# A minibinder against an acetolactate synthase small subunit domain

The target is the acetolactate synthase small subunit C-terminal domain-containing protein of Bacteroidales bacterium Barb6, possibly just one domain of it: MDDELIHQELALYKLATDKIMEHGSIEYLIRKYNIRVLEVSNDCVVFLKAGHYAETQGLFNELAEKIGVLQFIRSGRIAITKSKVERLSDMLAQREEMKQEQL

The starting design is a 77-residue minibinder: SEKARVRAAKKQGRKALRQYRREARRIGASRKAKRLIRKFKRLIKGAKTDKGAARVKRANDAVLIQLLKDVRAKQNQ

Modelled complex:
């Protein structure tokens, strides 16, 4: 099933602005983790990351260890099929039909 | 002492300045960020009092904020 799907989640990370440089390099952090800067204020910065659970969790672990994380929010998984099948329900129906034909 | 506090502020400022110059090159910083970095350098050199050290701190914060805004702006292009 998972080989037939493309899936992602969105995660938001709120950090204290004055702690950002404790990671070392802003450019390196952004490039390595492919994050977007959504908001910048005197008090906090908000990063956005799209990815798989392991990727969004890995970034959280890195930021929590080196900078601290004030807030971490996840969207939950979204998915779309890899094939030309237009709907997930149609793909599941095709798989069920194939199982019955094996008999 | 005031002298010790000012020396510490200048040392921290010089360390941050080196990092910001590298970050500015890597990011492709705006003209505003470059102006703020020059101001930060000048304030570090001229700091001799607690008031000078406070100006160094505020300039440090201003550079960081502007570099982050520059990244956001480039990502939105």
């Amino acid at each position: 099933m998972d080989d037939e799907l493309i899936h992602q989640e969105l995660a938001l990370y709120k950090l204290a602005t004055d702690k950002i440089m404790e990671h070392g390099s802003i450019e390196y952090l952004i490039r390595k983790y492919n994050i977007r800067v959504l908001e910048v204020s005197n008090d906090c910065v908000v990063f956005l990351k799209a990815g798989h659970y392991a990727e969004t969790q890995g970034l959280f672990n890195e930021l929590a260890e080196k900078i601290g994380v004030l807030q971490f929010i996840r969207s939950g998984r979204i998915a779309i099929t890899k094939s030309k099948v237009e709907r997930l329900s149609d793909m599941l129906a095709q798989r069920e039909e194939m199982k019955q034909e094996q008999l | 002492s005031e002298k010790a506090r000012v020396r510490a502020a200048k040392k921290q400022g010089r360390k941050a300045l080196r990092q910001y110059r590298r970050e500015a090159r890597r990011i492709g910083a705006s003209r505003k960020a470059k102006r703020l970095i020059r101001k930060f350098k000048r304030l570090i050199k001229g700091a001799k009092t607690d008031k000078g050290a406070a100006r160094v701190k505020r300039a440090n914060d201003a550079v960081l904020i502007q570099l982050l805004k520059d990244v956001r702006a480039k990502q939105n292009q």

The target site has a helical side, including Met21, Ile26 and Glu27, and a strand running through Arg36 to Val40, followed by a loop bearing Asn42. Binder helix 1 meets the helical side, while helix 3 reaches from there along the strand. All structures and outcomes here are model predictions, untested by experiment.

Each step makes replacements in the best design so far, and only those that improve it are carried forward.

## Helices 1 and 3 across the site

Problem 1. What follows from I65F and R72N, both in helix 3?

Solution. The modelled interface deteriorates sharply. Binder Ile65 had rested against target Asn42, while Arg72 touched target Val37 and formed a salt bridge with Glu39. The variant cannot be placed reliably. Added bulk or lost charge could be responsible.

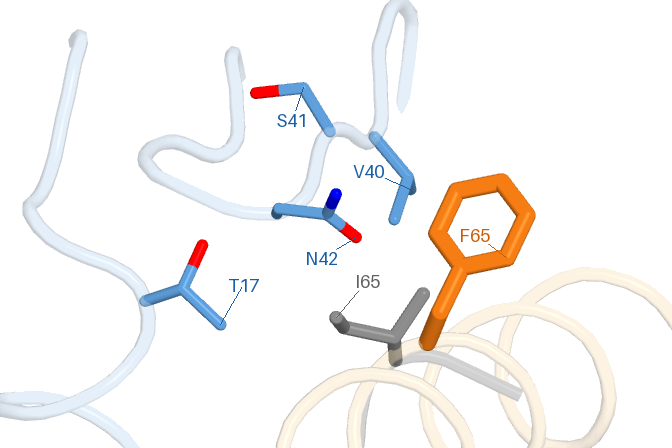
I65F near target Thr17, Val40 and Asn42, with the old side chain gray, the new one orange and target residues blue. Dashes in these pictures mark polar contacts in a single prediction; the discussion ignores those that don't recur across predictions.

Problem 2. How does helix 1 respond to Q19L, E23P and R26A?

Solution. The modelled interface deteriorates greatly, leaving no dependable pose. The original side chains made hydrogen bonds within target Gly24 to Glu27. None of the new ones can do so, and proline may also distort the helix.

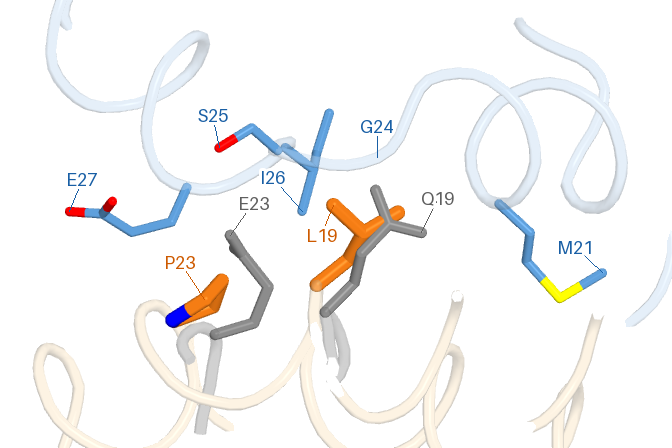
E23P and Q19L beside target Met21 and Gly24 to Glu27.

Problem 3. What happens with the adjacent replacements L68V and K69D?

Solution. The modelled interface deteriorates severely. Both original residues lay against target Val40, and Leu68 also reached target Ile26. Shorter side chains may not span the gap, though the variant's position is too uncertain to tell.

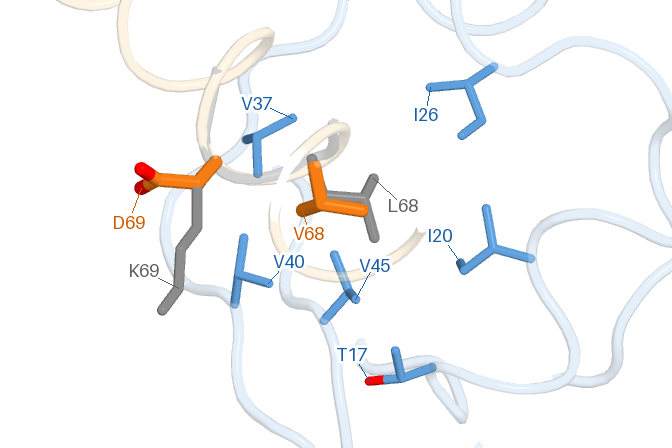
L68V and K69D overlaid on the earlier pose, near target Ile26, Val40 and Val45.

Problem 4. What does K57R do by itself?

Solution. The modelled interface is essentially unchanged, so the replacement is not kept. In this design, neither lysine nor arginine at this helix 3 position holds a lasting contact with the target.

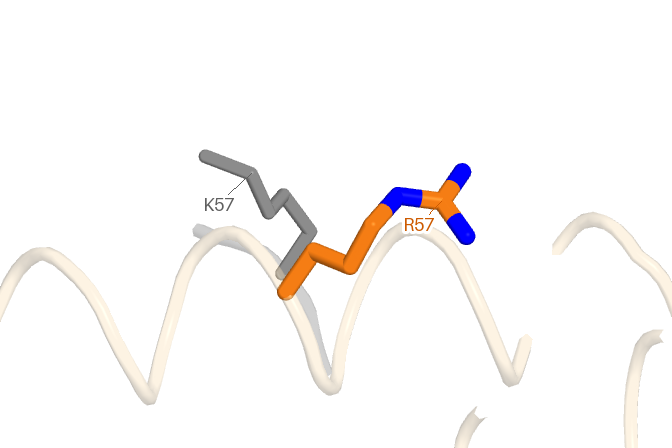
K57R, with no target residue close enough to draw.

Problem 5. How do Q19N, K69E and Q75M fare together?

Solution. The modelled interface deteriorates steeply, with no settled pose. Binder Gln75 had hydrogen-bonded to the backbone of target Ile35 and Val37, a role methionine is unlikely to fill. Binder residues touching target Met21 and Val40 change too, so the cause is not isolated.

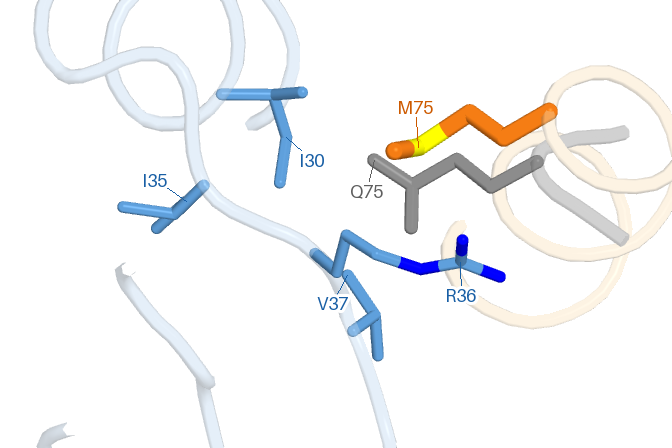
Q75M beside target Ile35, Arg36 and Val37.

Problem 6. What comes of E23I in helix 1 and R72V in helix 3?

Solution. The modelled interface deteriorates greatly, and no credible placement emerges. These hydrophobic side chains cannot reproduce the hydrogen bonds from binder Glu23 to target Ser25, Ile26 and Glu27, or the salt bridge from Arg72 to target Glu39.

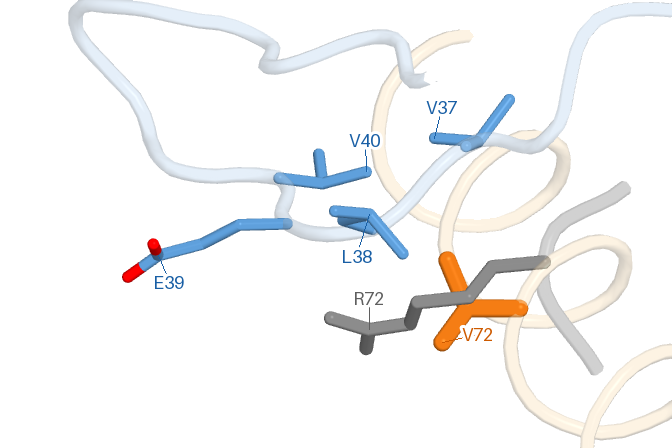
R72V beside target Val37 to Val40.

Problem 7. What is the effect of Y20M, I65A and L68T?

Solution. The modelled interface deteriorates sharply. Binder Tyr20 had touched target Met21, Ile65 target Asn42, and Leu68 target Ile26 and Val40. The variant has no trustworthy pose, perhaps because it offers less hydrophobic surface.

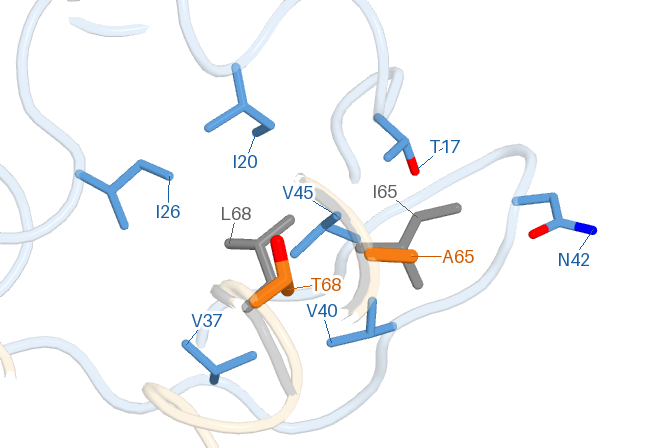
L68T and I65A overlaid on the earlier pose, near target Ile26, Val40 and Asn42.

## The target's helical side and its surroundings

Problem 8. What happens when E23W is paired with G52Q?

Solution. The modelled interface improves, and both are carried forward. Trp23 gives up glutamate's hydrogen bonds and lays its broad ring against target Ile26 and Glu27. Gln52, like the glycine before it, makes no steady contact, so tryptophan is the likelier cause, though it is not tested alone.

Elsewhere, binder Arg26 gains contact with target Arg31, Asp61 with target Met21, and Arg72 with the backbone of target Leu38. Binder Leu68 and Val71 lose target Ile26 and Ile30, respectively.

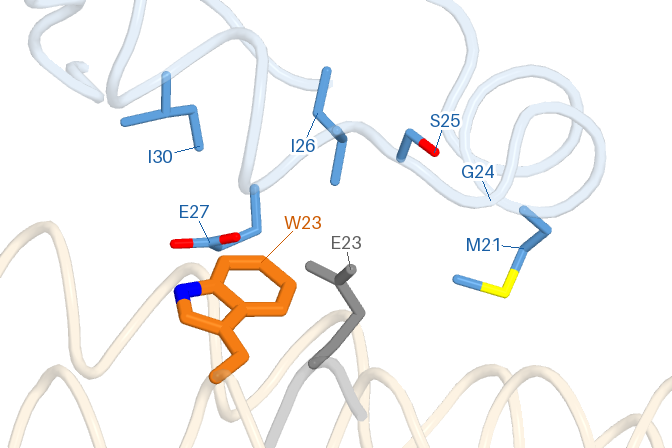
E23W beside target Ser25, Ile26 and Glu27.

Problem 9. How does the design respond to R26M and L64A?

Solution. The modelled interface deteriorates. Binder Met26 still touches target Glu27, but loses arginine's salt bridge to it and the contact with target Arg31. Ala64 keeps target Met21 but no longer reaches Ile20, and binder Leu68 loses target Val45. Thinner hydrophobic packing may contribute.

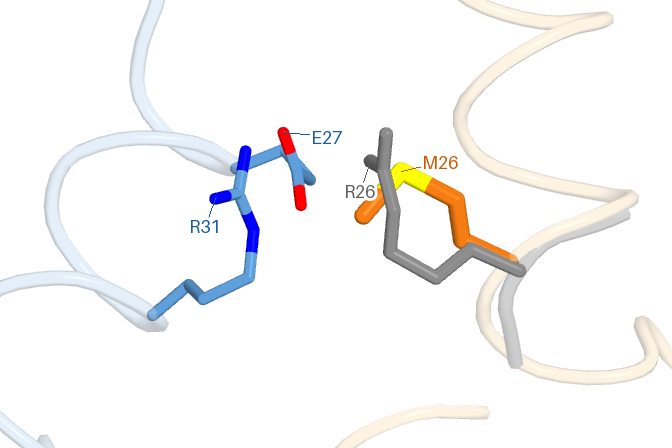
R26M beside target Glu27 and Arg31.

Problem 10. What do R26S, K57R and I65V do in combination?

Solution. The modelled interface improves, and all three join the best design so far. Binder Ser26 hydrogen-bonds to target Glu27 and Arg31, giving up a salt bridge but removing a positive charge close to Arg31. Arg57 now touches target Met21 and forms a salt bridge with Glu22, unlike in step 4. Val65 meets target Val40, whereas isoleucine met Thr17 and Asn42. The credit cannot be assigned to one replacement.

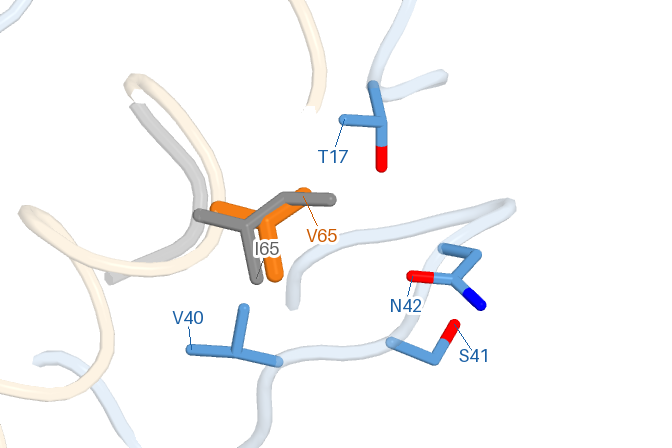
I65V among target Thr17, Val40 and Asn42.

Problem 11. What does Y20L, in helix 1, do alone?

Solution. The modelled interface deteriorates severely, and the binder has no reliable placement. Tyr20 only grazed target Met21, so the contacts do not explain a loss this large.

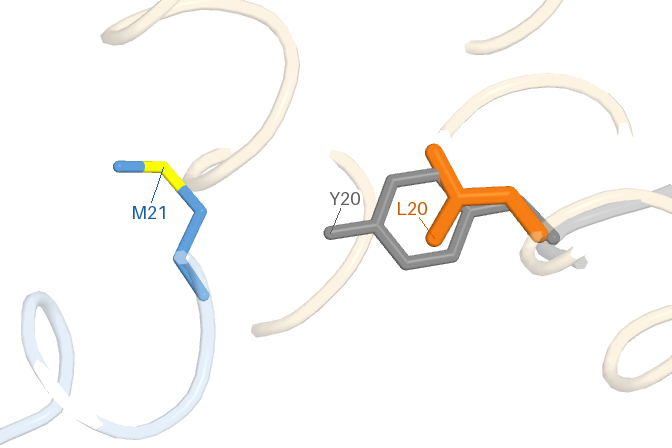
Y20L overlaid on the earlier pose, near target Met21.

Problem 12. How does helix 3 take N60H, D61E and L64Q?

Solution. The modelled interface deteriorates greatly. All three original residues touched target Met21, and Leu64 also met target Ile20. Polar glutamine may suit this hydrophobic patch poorly, but the variant's pose is unresolved and any of the three could matter.

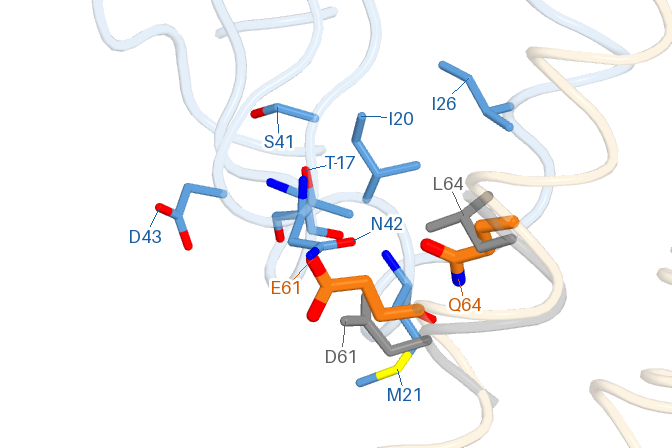
L64Q and D61E overlaid on the earlier pose, near target Ile20, Met21 and Asn42.

Problem 13. What results from L64Y on its own?

Solution. The modelled interface deteriorates steeply. Tyrosine keeps leucine's contacts with target Ile20 and Met21, yet binder Arg57 and Asn60 both lose Met21, and the salt bridge to target Glu22 breaks. The larger ring may hold this stretch of helix 3 away from the target.

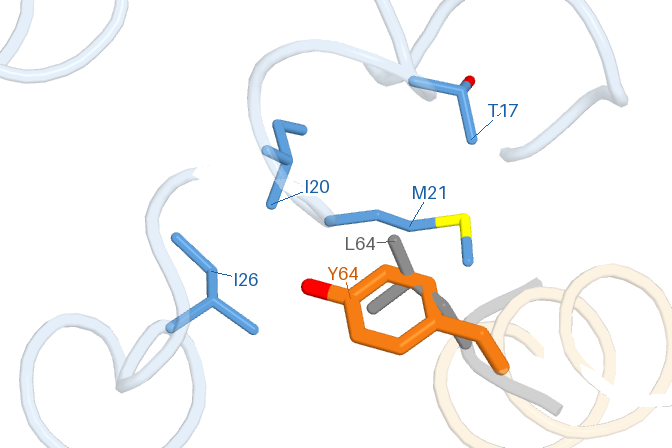
L64Y beside target Ile20 and Met21.

Problem 14. What follows from W23H, N60E and Q75M?

Solution. The modelled interface deteriorates sharply, with no clear pose. The step shrinks the ring against target Ile26 and Glu27, adds a charge beside target Met21, and removes the amide bonded to the target's backbone. As in step 5, the share due to Q75M is unknown.

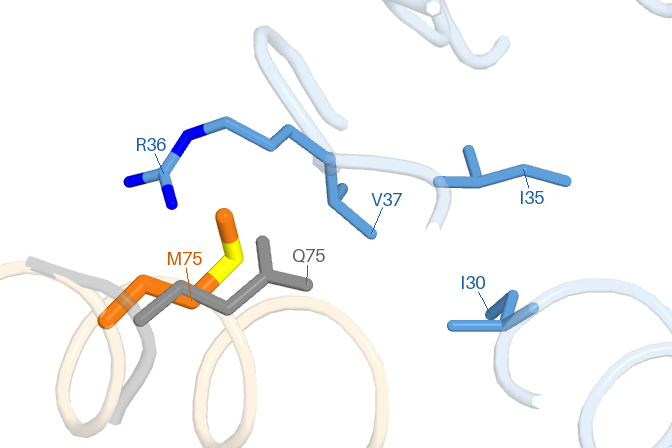
Q75M overlaid on the earlier pose, near target Ile35, Arg36 and Val37.

Problem 15. How do Q12M and S26N, both in helix 1, fare?

Solution. The modelled interface deteriorates severely, leaving the binder's position uncertain. Gln12 only brushed target Glu22, while Ser26 hydrogen-bonded to target Glu27 and Arg31. Asparagine can also form hydrogen bonds, so these contacts offer no clear explanation.

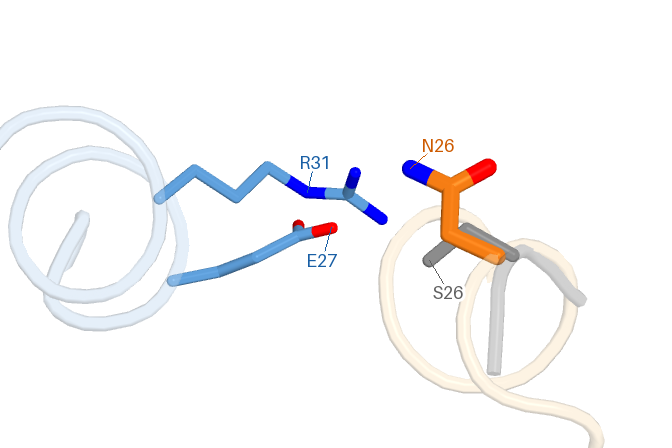
S26N overlaid on the earlier pose, near target Glu27 and Arg31.

## From target Met21 across to the strand

Problem 16. What does the charge reversal D61K do in helix 3?

Solution. The modelled interface improves greatly, and the replacement is kept. Asp61 touched only target Met21. Lys61 retains that contact, lies against target Thr17 and Asn42, forms a salt bridge with target Asp18 and hydrogen-bonds to the Asn42 backbone. Lysine appears to suit this spot twice over: its long carbon chain supplies packing, and its positive tip complements an acidic neighbour.

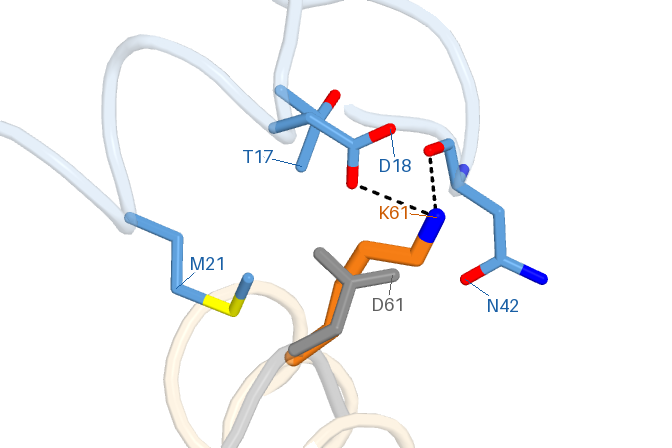
D61K among target Thr17, Asp18, Met21 and Asn42.

Problem 17. What happens with Y20H in helix 1 and G46N in helix 2?

Solution. The modelled interface stays about level, and neither is kept. His20 loses tyrosine's faint contact with target Met21, position 46 has no steady contact before or after, and binder Trp23 gains target Ile30. The contrast with Y20L suggests that a flat ring matters at position 20, although the surrounding designs differ.

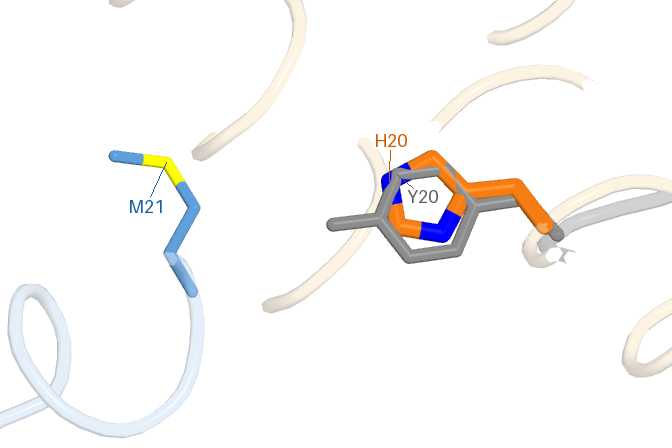
Y20H near target Met21.

Problem 18. What if Y20H comes with L64I and L68I?

Solution. The modelled interface deteriorates greatly, and the binder shifts. His20 again has no steady contact. Ile64 keeps target Met21 but loses Ile20, while Ile68 keeps target Val40 but loses Val45. Binder Trp23 moves onto target Ile20 and Met21 and leaves Glu27, Ser26 loses its bond to target Glu27, and Arg57 leaves target Met21. Isoleucine branches closer to the backbone than leucine, which may spoil the fit.

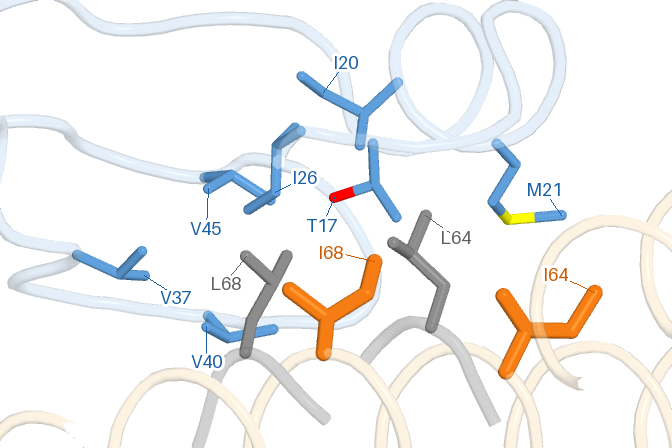
L68I and L64I near target Ile20, Met21, Val40 and Val45.

Problem 19. How does helix 3 respond to L68R, K69H and V71M?

Solution. The modelled interface deteriorates sharply, and no dependable pose remains. The original residues together covered target Val37, Val40 and Val45. Putting charged arginine among these valines is a plausible cause, though the other replacements may contribute.

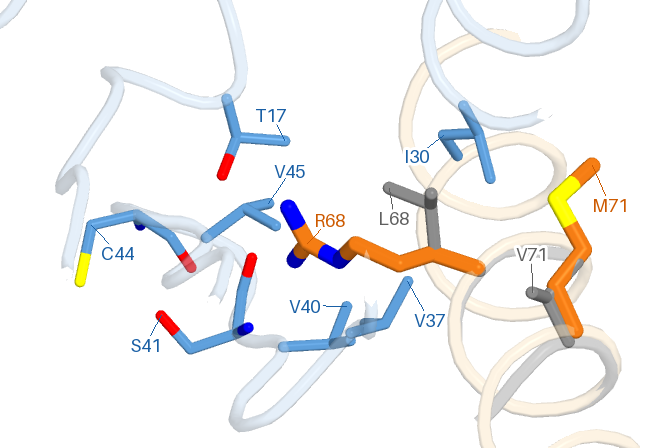
L68R and V71M overlaid on the earlier pose, near target Val37, Val40 and Val45.

## The whole interface

The best design overall comes from step 16 and carries E23W, R26S, G52Q, K57R, D61K and I65V. Its modelled interface improves greatly on the start and is predicted with confidence.

Its sequence is: SEKARVRAAKKQGRKALRQYRRWARSIGASRKAKRLIRKFKRLIKGAKTDKQAARVRRANKAVLVQLLKDVRAKQNQ

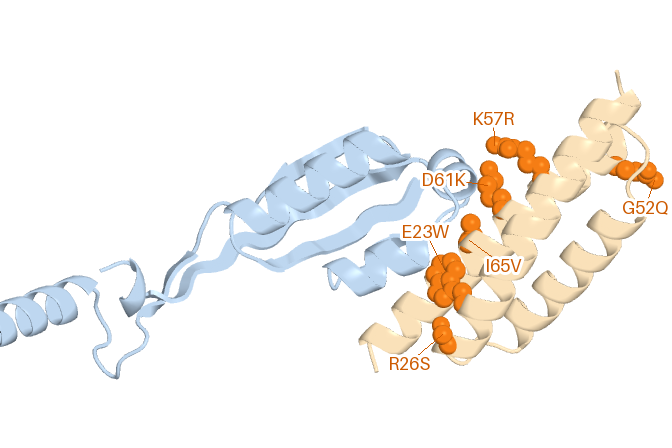
The final complex, with the target pale blue, the binder pale orange and side chains that differ from the start as orange spheres.

The predictions favor a hydrophobic centre on helix 3, with binder Leu64 against target Ile20 and Met21, and Leu68 against target Val40 and Val45. Binder Val65, Lys69 and Val71 extend this packing along the strand. Beside the centre, they favor long, positive side chains that cover target Met21 and reach an acid: most clearly Lys61 with target Asp18, and less certainly Arg57 with target Glu22.

On helix 1, the favored design sets a large aromatic, Trp23, against target Ile26 and Glu27, and a small hydrogen-bonding residue, Ser26, beside that glutamate. At the strand it keeps polar partners: Arg72 for target Glu39, Gln75 for the backbone of target Ile35 and Val37, and Asn76 for target Arg36.

Single replacements argue against tyrosine at binder position 64 and leucine at 20. On the weaker evidence of combined replacements, the predictions also disfavor making Leu64 or Leu68 smaller, differently branched or polar, and removing the polar groups of Arg72 or Gln75.